Mutating an antibody Fv against a clostridial helix-turn-helix protein

The starting design was an antibody Fv set against a helix-turn-helix domain-containing protein from Clostridia, possibly one domain of a longer chain. Every structure and outcome here was predicted by a model, and none was tested experimentally.

Target: MYDDKAKIRDELIMTLTAELPVMRARLGMSQEVMASAIGVSRQTYSAIETRTKKMSWTMFMALIAVLDMNEATSVMLDQIPDFIQTIRQLTEKK

Starting design: VH: EVQLQQSGTVLARPGTSVKMSCKASGYTFTLYFMHWVKQRPGQGLEWIGSINTEDGKTNYKQKFKGKAKLTAVTSASTAYMEVNSLTNEDSAVYYCTRGTPSSGFDYWGQGTLVTVSA VL: DIQMTQTTSSLSASLGDRVTIGCRASQDVRNFLNWYQQKPDGAVRLLIYYASNLESGVPSRFSGSGSGTHFSLTISNLEQEDIGTYFCHQGYSYVRTFGSGTKLEIK

Folding the sequences together gives this model.
């Protein structure tokens, strides 16, 4: 059986990973500050941005929380078509 | 295997409406938006609109607002598009296609040919 | 609406050639740029998404590059089945737009 949710999570992760340096810069945050905000080491965070380590789903959700709580980056997330609504569909109880 | 199976060719008279279908299989219908694309003979692709297959909310290109109506029936994994007040400008192949979070369209239906003539 | 321009409307090349198809956006679309192949029978297939990611099942001789407003699709080692029309597509705004297409013929 094909796991649609895993495929969707991977595409969400890929998209966020690629946009992350621009969004972090929009917030004026260093990699160290962002890493601290989501509870990981700076080395782990840097590895995510350089794509030497794949972002986990829990890290994805932590980053979304940080970015969505700030108006400047919340607007950027909303501009990506189908992005935020797809996250809601994956995480809502039915 | 993901498939989008579209309804068959339509011959229609001006001023009437047509409703075409797009039946999805091989994936969870409500996890993906469905998009519709128009292609007039010998021409390029034009986006019509999208529907959130879970809650039915739609977005349309301005020129298609009031002209096209997108709906979905989740229990049947089927999306529909109705085009009203048909004119020759509506003669085209219409595709349904699945939208992804990276904004690409990863699977396409085979197309529904609509021909409008008196 | 964001205008997508493909200045080359048709292209003729030989088997084994390397061809590059360009696409220009009227405003910054970041990396939200996708490439599609339409076969002569009308079938449409995603080739490249998010500017440079190869869709699963697409031959590795296809590659995409660019960001912002300038993008290109490269087909290496051209094969007979590559005949068709290639469209770029921006997904940055909720109103999606496509380039006018580049028809590829094998001579």
């Amino acid at each position: 059986m094909y796991d649609d949710k895993a495929k969707i999570r991977d595409e969400l992760i890929m998209t966020l990973t690629a946009e992350l340096p621009v969004m972090r810069a929009r917030l004026g945050m260093s990699q160290e500050v962002m890493a601290s905000a989501i509870g990981v080491s700076r080395q782990t965070y840097s590895a995510i941005e350089t794509r030497t380590k794949k972002m986990s789903w829990t890290m994805f959700m932590a980053l979304i929380a940080v970015l969505d709580m700030n108006e400047a980056t919340s607007v950027m997330l909303d501009q990506i078509p189908d992005f935020i609504q797809t996250i809601r569909q994956l995480t809502e109880k039915k | 295997e993901v498939q989008l199976q579209q309804s068959g060719t339509v011959l229609a008279r001006p001023g009437t409406s047509v409703k075409m279908s797009c039946k999805a299989s091989g994936y969870t219908f409500t996890l993906y938006f469905m998009h519709w694309v128009k292609q007039r003979p010998g021409q390029g692709l034009e986006w019509i609109g999208s529907i959130n297959t879970e809650d039915g909310k739609t977005n349309y290109k301005q020129k298609f607002k009031g002209k096209a109506k997108l709906t979905a029936v989740t229990s049947a994994s089927t999306a529909y598009m109705e085009v009203n007040s048909l004119t020759n400008e509506d003669s085209a192949v219409y595709y349904c296609t699945r939208g992804t979070p990276s904004s690409g369209f990863d699977y396409w239906g085979q197309g529904t040919l609509v021909t409008v003539s008196a | 609406d964001i205008q997508m321009t493909q200045t080359t409307s048709s292209l003729s090349a030989s088997l084994g050639d390397r061809v590059t198809i360009g696409c220009r956006a009227s405003q910054d679309v970041r990396n939200f740029l996708n490439w599609y192949q339409q076969k002569p029978d009308g079938a449409v297939r995603l080739l490249i998404y998010y500017a440079s990611n190869l869709e699963s099942g697409v031959p590795s001789r296809f590659s995409g590059s660019g960001s912002g407003t300038h993008f290109s699709l490269t087909i290496s080692n051209l094969e007979q089945e590559d005949i068709g029309t290639y469209f770029c597509h921006q997904g940055y705004s909720y109103v999606r737009t496509f380039g006018s297409g580049t028809k590829l013929e094998i001579k």

Numbering runs sequentially along each chain rather than by an antibody scheme. Binder residues are marked VH or VL, and unmarked residues belong to the target.

The Fv lay across a helix running from Asp4 to Val22 and a second stretch from Gln79 to Lys94. On the helix, VH Thr28, Leu31 and Tyr32 covered Asp4 and Ile8, the VH CDR3 loop met Lys7, Glu11 and Leu12, and VL Arg30, Phe32, Tyr49 and Tyr50 covered the turns from Met14 to Val22. On the second stretch, VL Arg96 formed a salt bridge with Asp82, while VL Tyr92 and VH Asn52 hydrogen-bonded to Gln79 and Gln89, respectively. Each variant was made from the best design so far and compared with it.

1. VL Tyr50 to Arg made the design far less likely to bind, by the model. The tyrosine had packed on Met14 and Ala18 and hydrogen-bonded to Glu19; with arginine, the complex could not be placed reliably. Although arginine could in principle pair with Glu19, its charge probably suited the nonpolar patch beside it poorly.

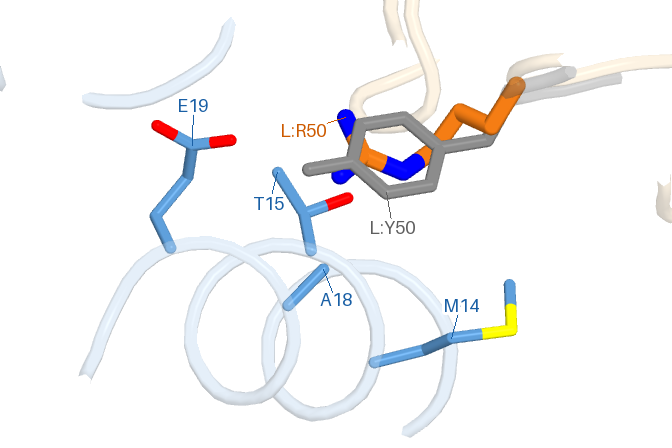
VL Tyr50 to Arg beside Met14, Thr15, Ala18 and Glu19, with the old side chain in gray, the new one in orange and target residues in blue. These views use one predicted model apiece and draw its polar contacts as dashes; the text counts only contacts that most of the models share.

2. VL Ser93 to Ala left the predicted likelihood of binding about the same. Both small side chains only grazed Pro81, so the serine hydroxyl seemed to contribute little. The starting design was kept.

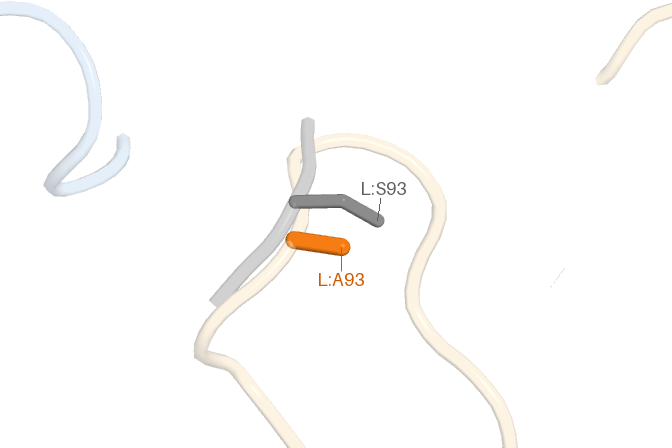
VL Ser93 to Ala, with no target residue near enough to be drawn.

3. With VL Tyr50 to Lys and VL Tyr94 to Gln, the model rated binding far less likely. No dependable arrangement emerged. VL Tyr94 had only brushed Pro81, so suspicion fell on a second positive charge tried against Met14 and Ala18, though the pair could not be separated.

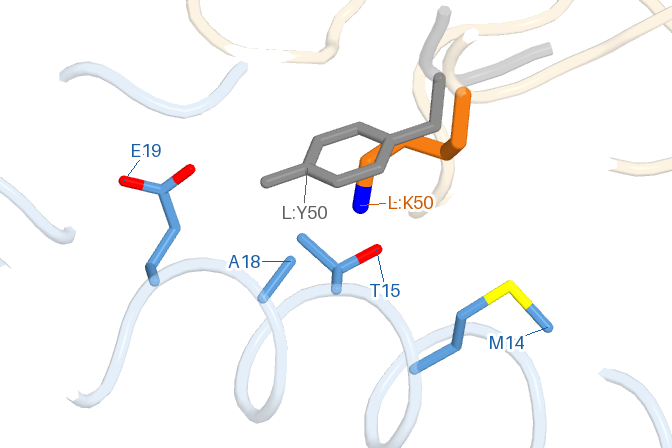
VL Tyr50 to Lys near Met14, Thr15, Ala18 and Glu19.

4. VL Arg30 to Tyr was far less likely to bind, by the model. The arginine had formed a salt bridge with Glu19 and packed on Val22, and without it the docking became uncertain. Tyrosine can offer packing surface but no countercharge, which suggested that the ion pair mattered.

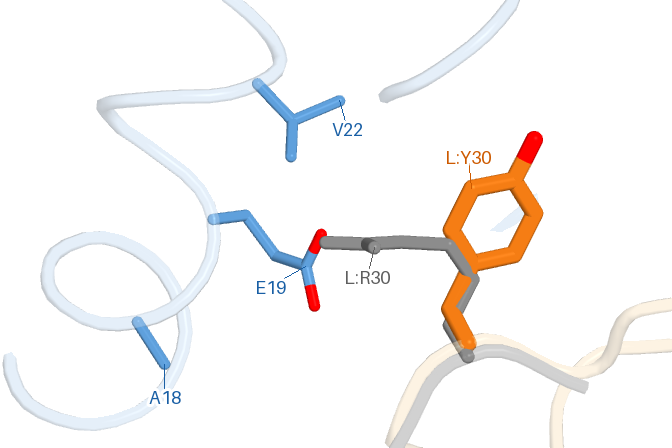
VL Arg30 to Tyr near Ala18, Glu19 and Val22.

5. VH Gly26 to Tyr made no real difference to the modelled chance of binding. Glycine had made no lasting contact, whereas the new ring packed on Tyr2, and VH Tyr32 gained packing on Asp4. Touching the target's terminal loop apparently added little, and the mutation was not kept.

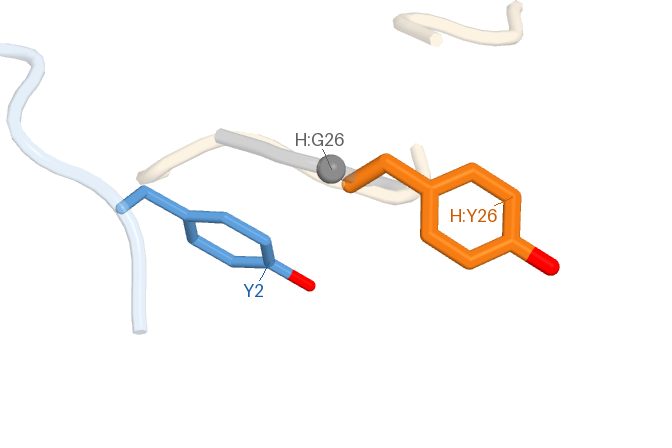
VH Gly26 to Tyr beside Tyr2.

6. VH Tyr27 to Leu, VH Asp106 to Ile and VL Gly91 to Val together made binding far less likely in the model. The position of the Fv was no longer well defined. VH Asp106 had paired with Lys7 while sitting near the like-charged Glu11; the other two had scarcely reached Asp4 and Pro81. The lost salt bridge or altered loop shapes could have been responsible.

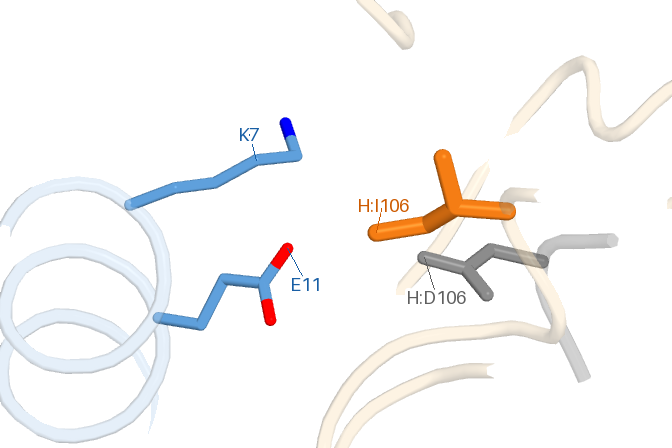
VH Asp106 to Ile near Lys7 and Glu11.

7. The variant with VH Thr100 to Ser and VL Arg30 to Gly was far less likely to bind, as predicted, and had no reliable docking. The threonine had hydrogen-bonded to and packed on Glu11, and serine keeps its hydroxyl but lacks its methyl. Glycine removed the partner of Glu19 altogether, a likely cause given variant 4.

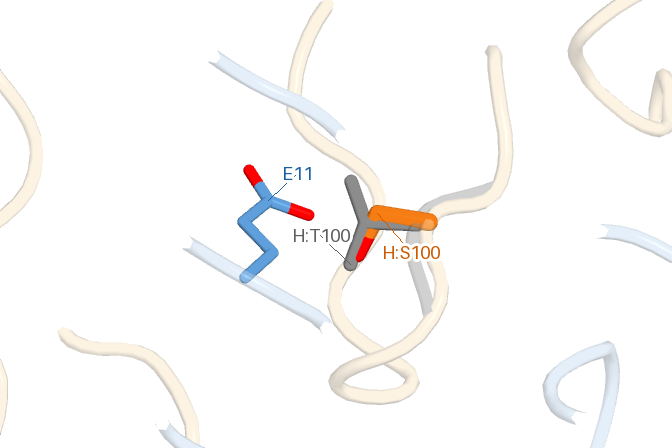
VH Thr100 to Ser beside Glu11.

8. Combining VH Gly26 to Tyr, VL Arg30 to Leu and VL Tyr50 to Pro left the design far less likely to bind, by the model. Again the complex was poorly defined. The VH mutation had been neutral alone, which pointed to the VL pair: neither leucine nor proline can bond to Glu19 through its side chain, and proline also constrains the backbone.

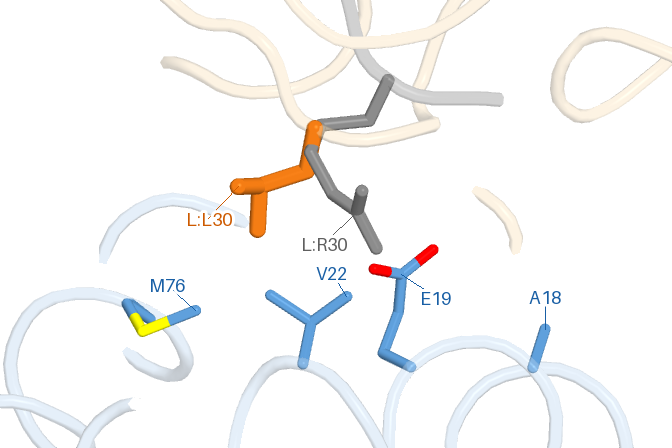
VL Arg30 to Leu near Ala18, Glu19, Val22 and Met76.

9. VH Asp55 to Leu with VL Tyr50 to Leu was more likely to bind, by the model, and became the best design so far. VL Leu50 kept the packing on Met14 but gave up Ala18 and the hydrogen bond to Glu19, and VL Tyr49 also left Met14. VH Pro101 and Ser102 gained backbone hydrogen bonds to Thr15, while VL Glu55 came close to the like-charged Glu11. VH position 55 stayed peripheral, brushing Gln89 as well as Gln85. Neither mutation could be credited alone, but a nonpolar residue at VL position 50 evidently could do without the tyrosine hydroxyl.

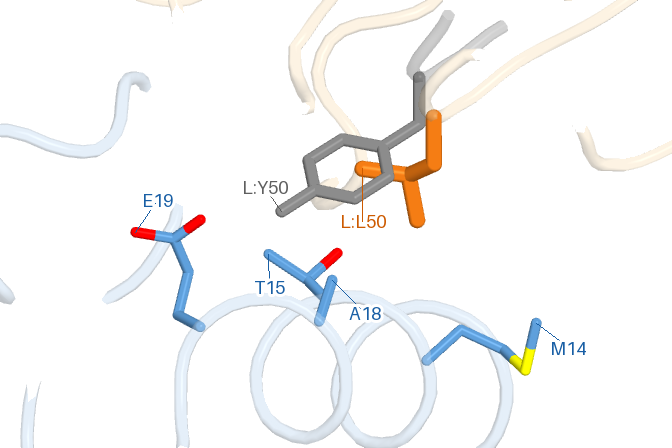
VL Tyr50 to Leu near Met14, Thr15, Ala18 and Glu19.

10. VH Thr28 to Arg, VH Phe33 to Lys and VH His35 to Asn lowered the predicted likelihood of binding. VH Lys33 formed a salt bridge with Asp82 and a hydrogen bond to Gln85, where phenylalanine had packed on both. However, VH Asn35 lost the histidine's bond to Asp82, and VH Arg28 kept only the backbone bond to Asp4 while bringing its charge near Lys5. VH Asn52 also lost its bond to Gln89. The new salt bridge apparently did not repay these losses.

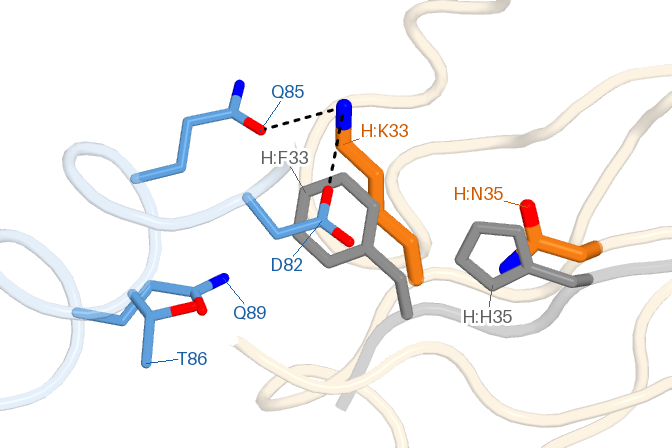
VH Phe33 to Lys and VH His35 to Asn near Asp82, Gln85, Thr86 and Gln89.

11. By the model, VH Leu31 to Pro with VH Asp106 to Asn was far less likely to bind. No trustworthy complex was obtained. The leucine had packed on Asp4, while the aspartate by now hardly reached Lys7. Proline may have distorted VH CDR1, although VH Asp106 had also been replaced in variant 6 and might have supported its own loop.

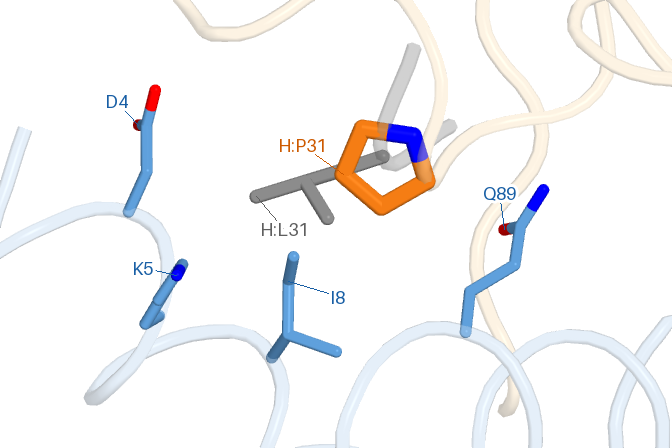
VH Leu31 to Pro near Asp4, Lys5, Ile8 and Gln89.

12. VH Tyr32 to Ile with VL Asn31 to Leu was about as likely to bind as the best design so far, by the model, and was not kept. Isoleucine packed on Ile8 as tyrosine had, and leucine packed on Ala18, which asparagine had only skimmed. VL Glu55 gained a salt bridge with Lys7, but VH Thr28 lost its side-chain contacts with Asp4. Gains and losses seemed to cancel.

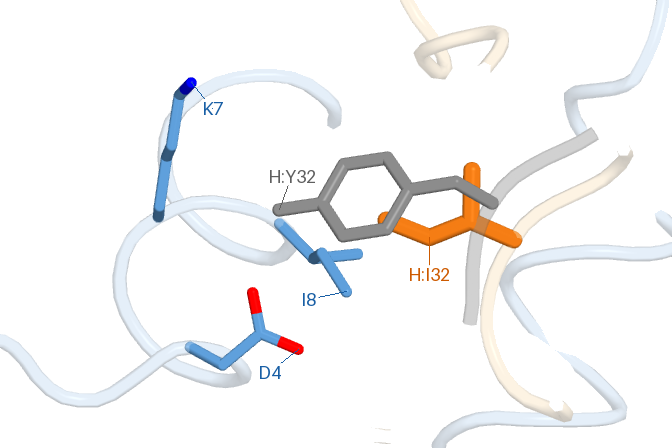
VH Tyr32 to Ile near Asp4, Lys7 and Ile8.

13. VL Ser93 to Trp made the design far more likely to bind, by the model, and was carried forward. Where serine had grazed Pro81, tryptophan packed on Gln79, and neighboring VL Tyr92 gained a backbone hydrogen bond to that residue. VH Tyr32 bonded to Asp4 and VL Tyr49 returned to Met14, though the VH CDR3 bonds to Thr15 and the VH His35 bond to Asp82 were lost. Since alanine had changed nothing here, the large ring probably helped by reaching the target or reseating its loop.

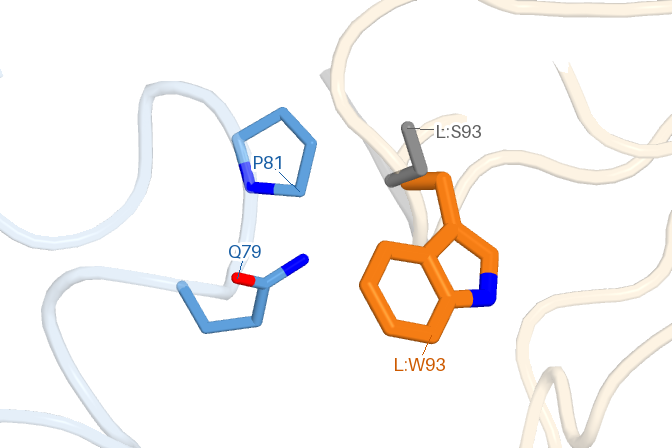
VL Ser93 to Trp near Gln79 and Pro81.

14. VH Glu54 to Tyr and VL Tyr94 to His gave a variant the model found less likely to bind. VH Tyr54 still packed on Gln89 but lacked the glutamate's hydrogen bond. VL His94 fell away from Pro81, on which the tyrosine had come to pack, and VH Tyr32 lost its bond to Asp4. Aromatic rings often stack well on proline, so that loss may have counted, but neither mutation was isolated.

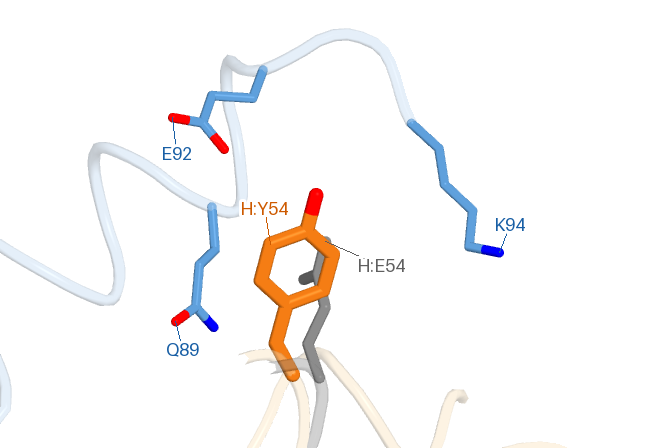
VH Glu54 to Tyr near Gln89, Glu92 and Lys94.

15. Predicted binding became far less likely with VH Leu55 to Asn, VH Pro101 to Leu and VL Tyr92 to Lys. VL Lys92 abandoned the tyrosine's packing and backbone bond at Gln79 for a salt bridge with Glu19, and VL Phe32 left Ile80. VH Leu101 kept Glu11 and Leu12 but traded Ile8 for Asp82 and Thr86, while VH position 55 remained marginal. Losing the hold on Gln79 or the rigidity of proline could each have hurt.

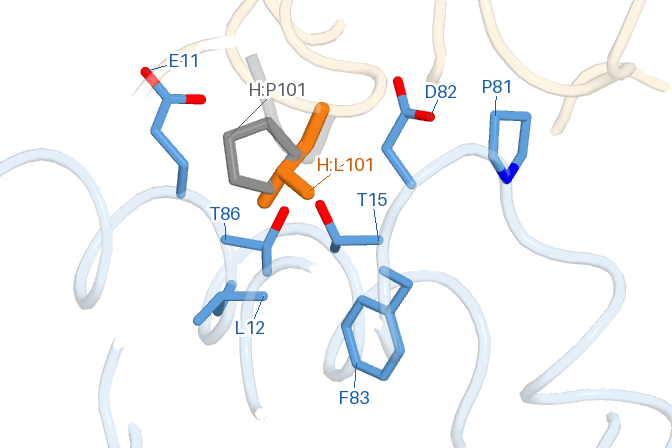
VH Pro101 to Leu among Glu11, Leu12, Thr15, Pro81, Asp82, Phe83 and Thr86.

16. VH Tyr27 to Ile with VL Arg30 to Lys was less likely to bind, by the model. VH position 27 only brushed Asp4 either way. Lysine kept the positive charge but scarcely reached Glu19, losing both packing and salt bridge, so the longer reach and broad guanidinium group of arginine probably mattered.

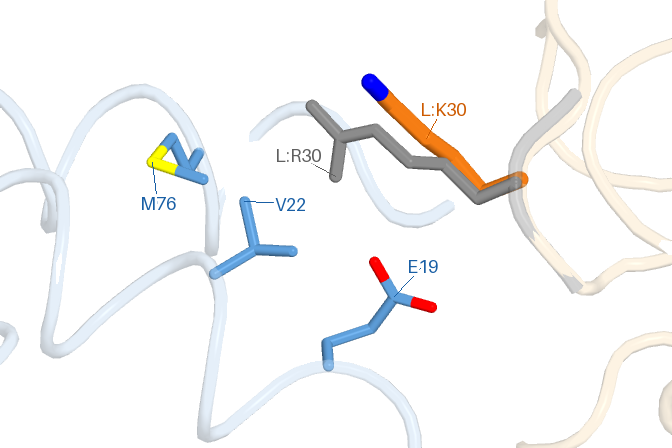
VL Arg30 to Lys near Glu19, Val22 and Met76.

17. VL Leu50 to Tyr, a reversion, together with VL Tyr92 to Lys made binding far less likely by the model. VL Tyr50 recovered its contacts with Ala18 and Glu19, but VL Lys92 again lost the hold on Gln79. Hydrogen bonds from VH Tyr32 to Asp4 and VH Ser102 to Glu11 also disappeared. The lysine, shared with variant 15, was the likelier cause, though it was never tried alone.

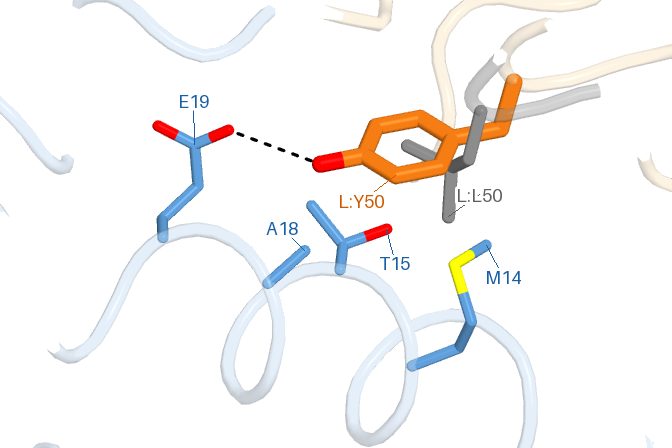
VL Leu50 to Tyr near Met14, Thr15, Ala18 and Glu19.

18. VH Thr30 to Asp, VH Glu54 to Tyr and VH Ser102 to Tyr made the design more likely to bind, by the model, and all were kept. Threonine had barely met Gln89, whereas VH Asp30 formed a salt bridge with Lys93. VH Tyr54 gave up the hydrogen bond to Gln89 but packed on both Gln89 and Lys93, and VH Leu31 gained Ile8 and Lys93. VH Tyr102 packed on Glu11 in place of serine's hydrogen bond. Enclosing Lys93, with an acid for its charge and nonpolar groups for its stem, may have outweighed losing the VH Asp106 bridge to Lys7, the VH Tyr32 bond to Asp4 and the VL Trp93 packing on Gln79. VH Tyr54 had also appeared in the less favorable variant 14, so its own effect remained unclear.

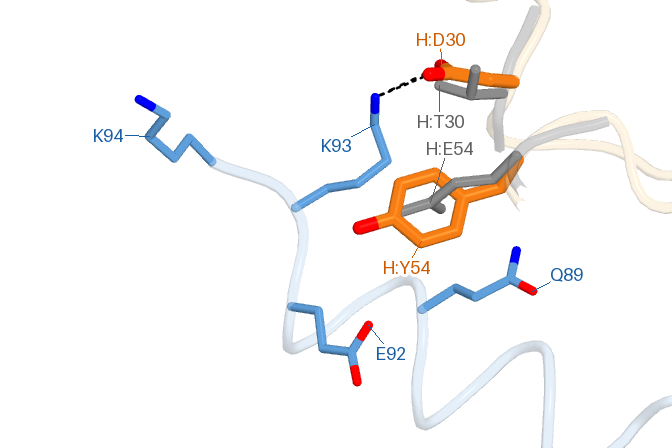
VH Glu54 to Tyr and VH Thr30 to Asp near Gln89, Glu92, Lys93 and Lys94.

Variant 18 was the best overall and, by the model, far more likely to bind than the starting design, with a confidently predicted interface. It carried the new residues VH Asp30, Tyr54, Leu55 and Tyr102 and VL Leu50 and Trp93.

Final design: VH: EVQLQQSGTVLARPGTSVKMSCKASGYTFDLYFMHWVKQRPGQGLEWIGSINTYLGKTNYKQKFKGKAKLTAVTSASTAYMEVNSLTNEDSAVYYCTRGTPYSGFDYWGQGTLVTVSA VL: DIQMTQTTSSLSASLGDRVTIGCRASQDVRNFLNWYQQKPDGAVRLLIYLASNLESGVPSRFSGSGSGTHFSLTISNLEQEDIGTYFCHQGYWYVRTFGSGTKLEIK

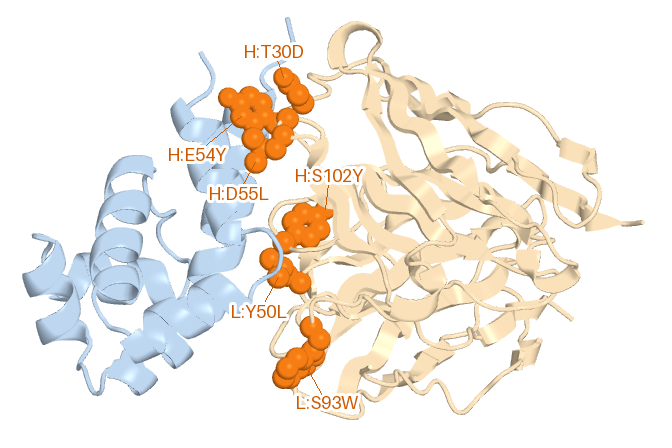
The whole final complex, with the target in pale blue, the binder in pale orange and side chains that differ from the start as orange spheres.

Along the first helix, the predictions favored arginine at VL position 30 to pair with Glu19, with VL Phe32 packed alongside and an uncharged, nonpolar residue at VL position 50 against Met14. VH Thr28 hydrogen-bonded to Asp4, and VH Leu31, Tyr32 and Pro101 supplied nonpolar cover for Ile8.

On the second stretch, they favored an aromatic run at VL positions 92 to 94, with tyrosines on Gln79 and Pro81. The tryptophan between them gave the clearest gain from a single mutation, although its direct contact did not persist. VL Arg96 paired with Asp82 in the final design but was never varied. An acid at VH position 30 and a ring at VH position 54 suited Lys93, at least in combination with VH Tyr102.

The predictions argued against positive charge at VL position 50 and against replacing VL Arg30. On the weaker evidence of combined mutations, they also disfavored lysine at VL position 92, proline at VH position 31 and replacing VH Asp106. A new salt bridge was no guarantee of improvement when it came at the cost of established packing and hydrogen bonds.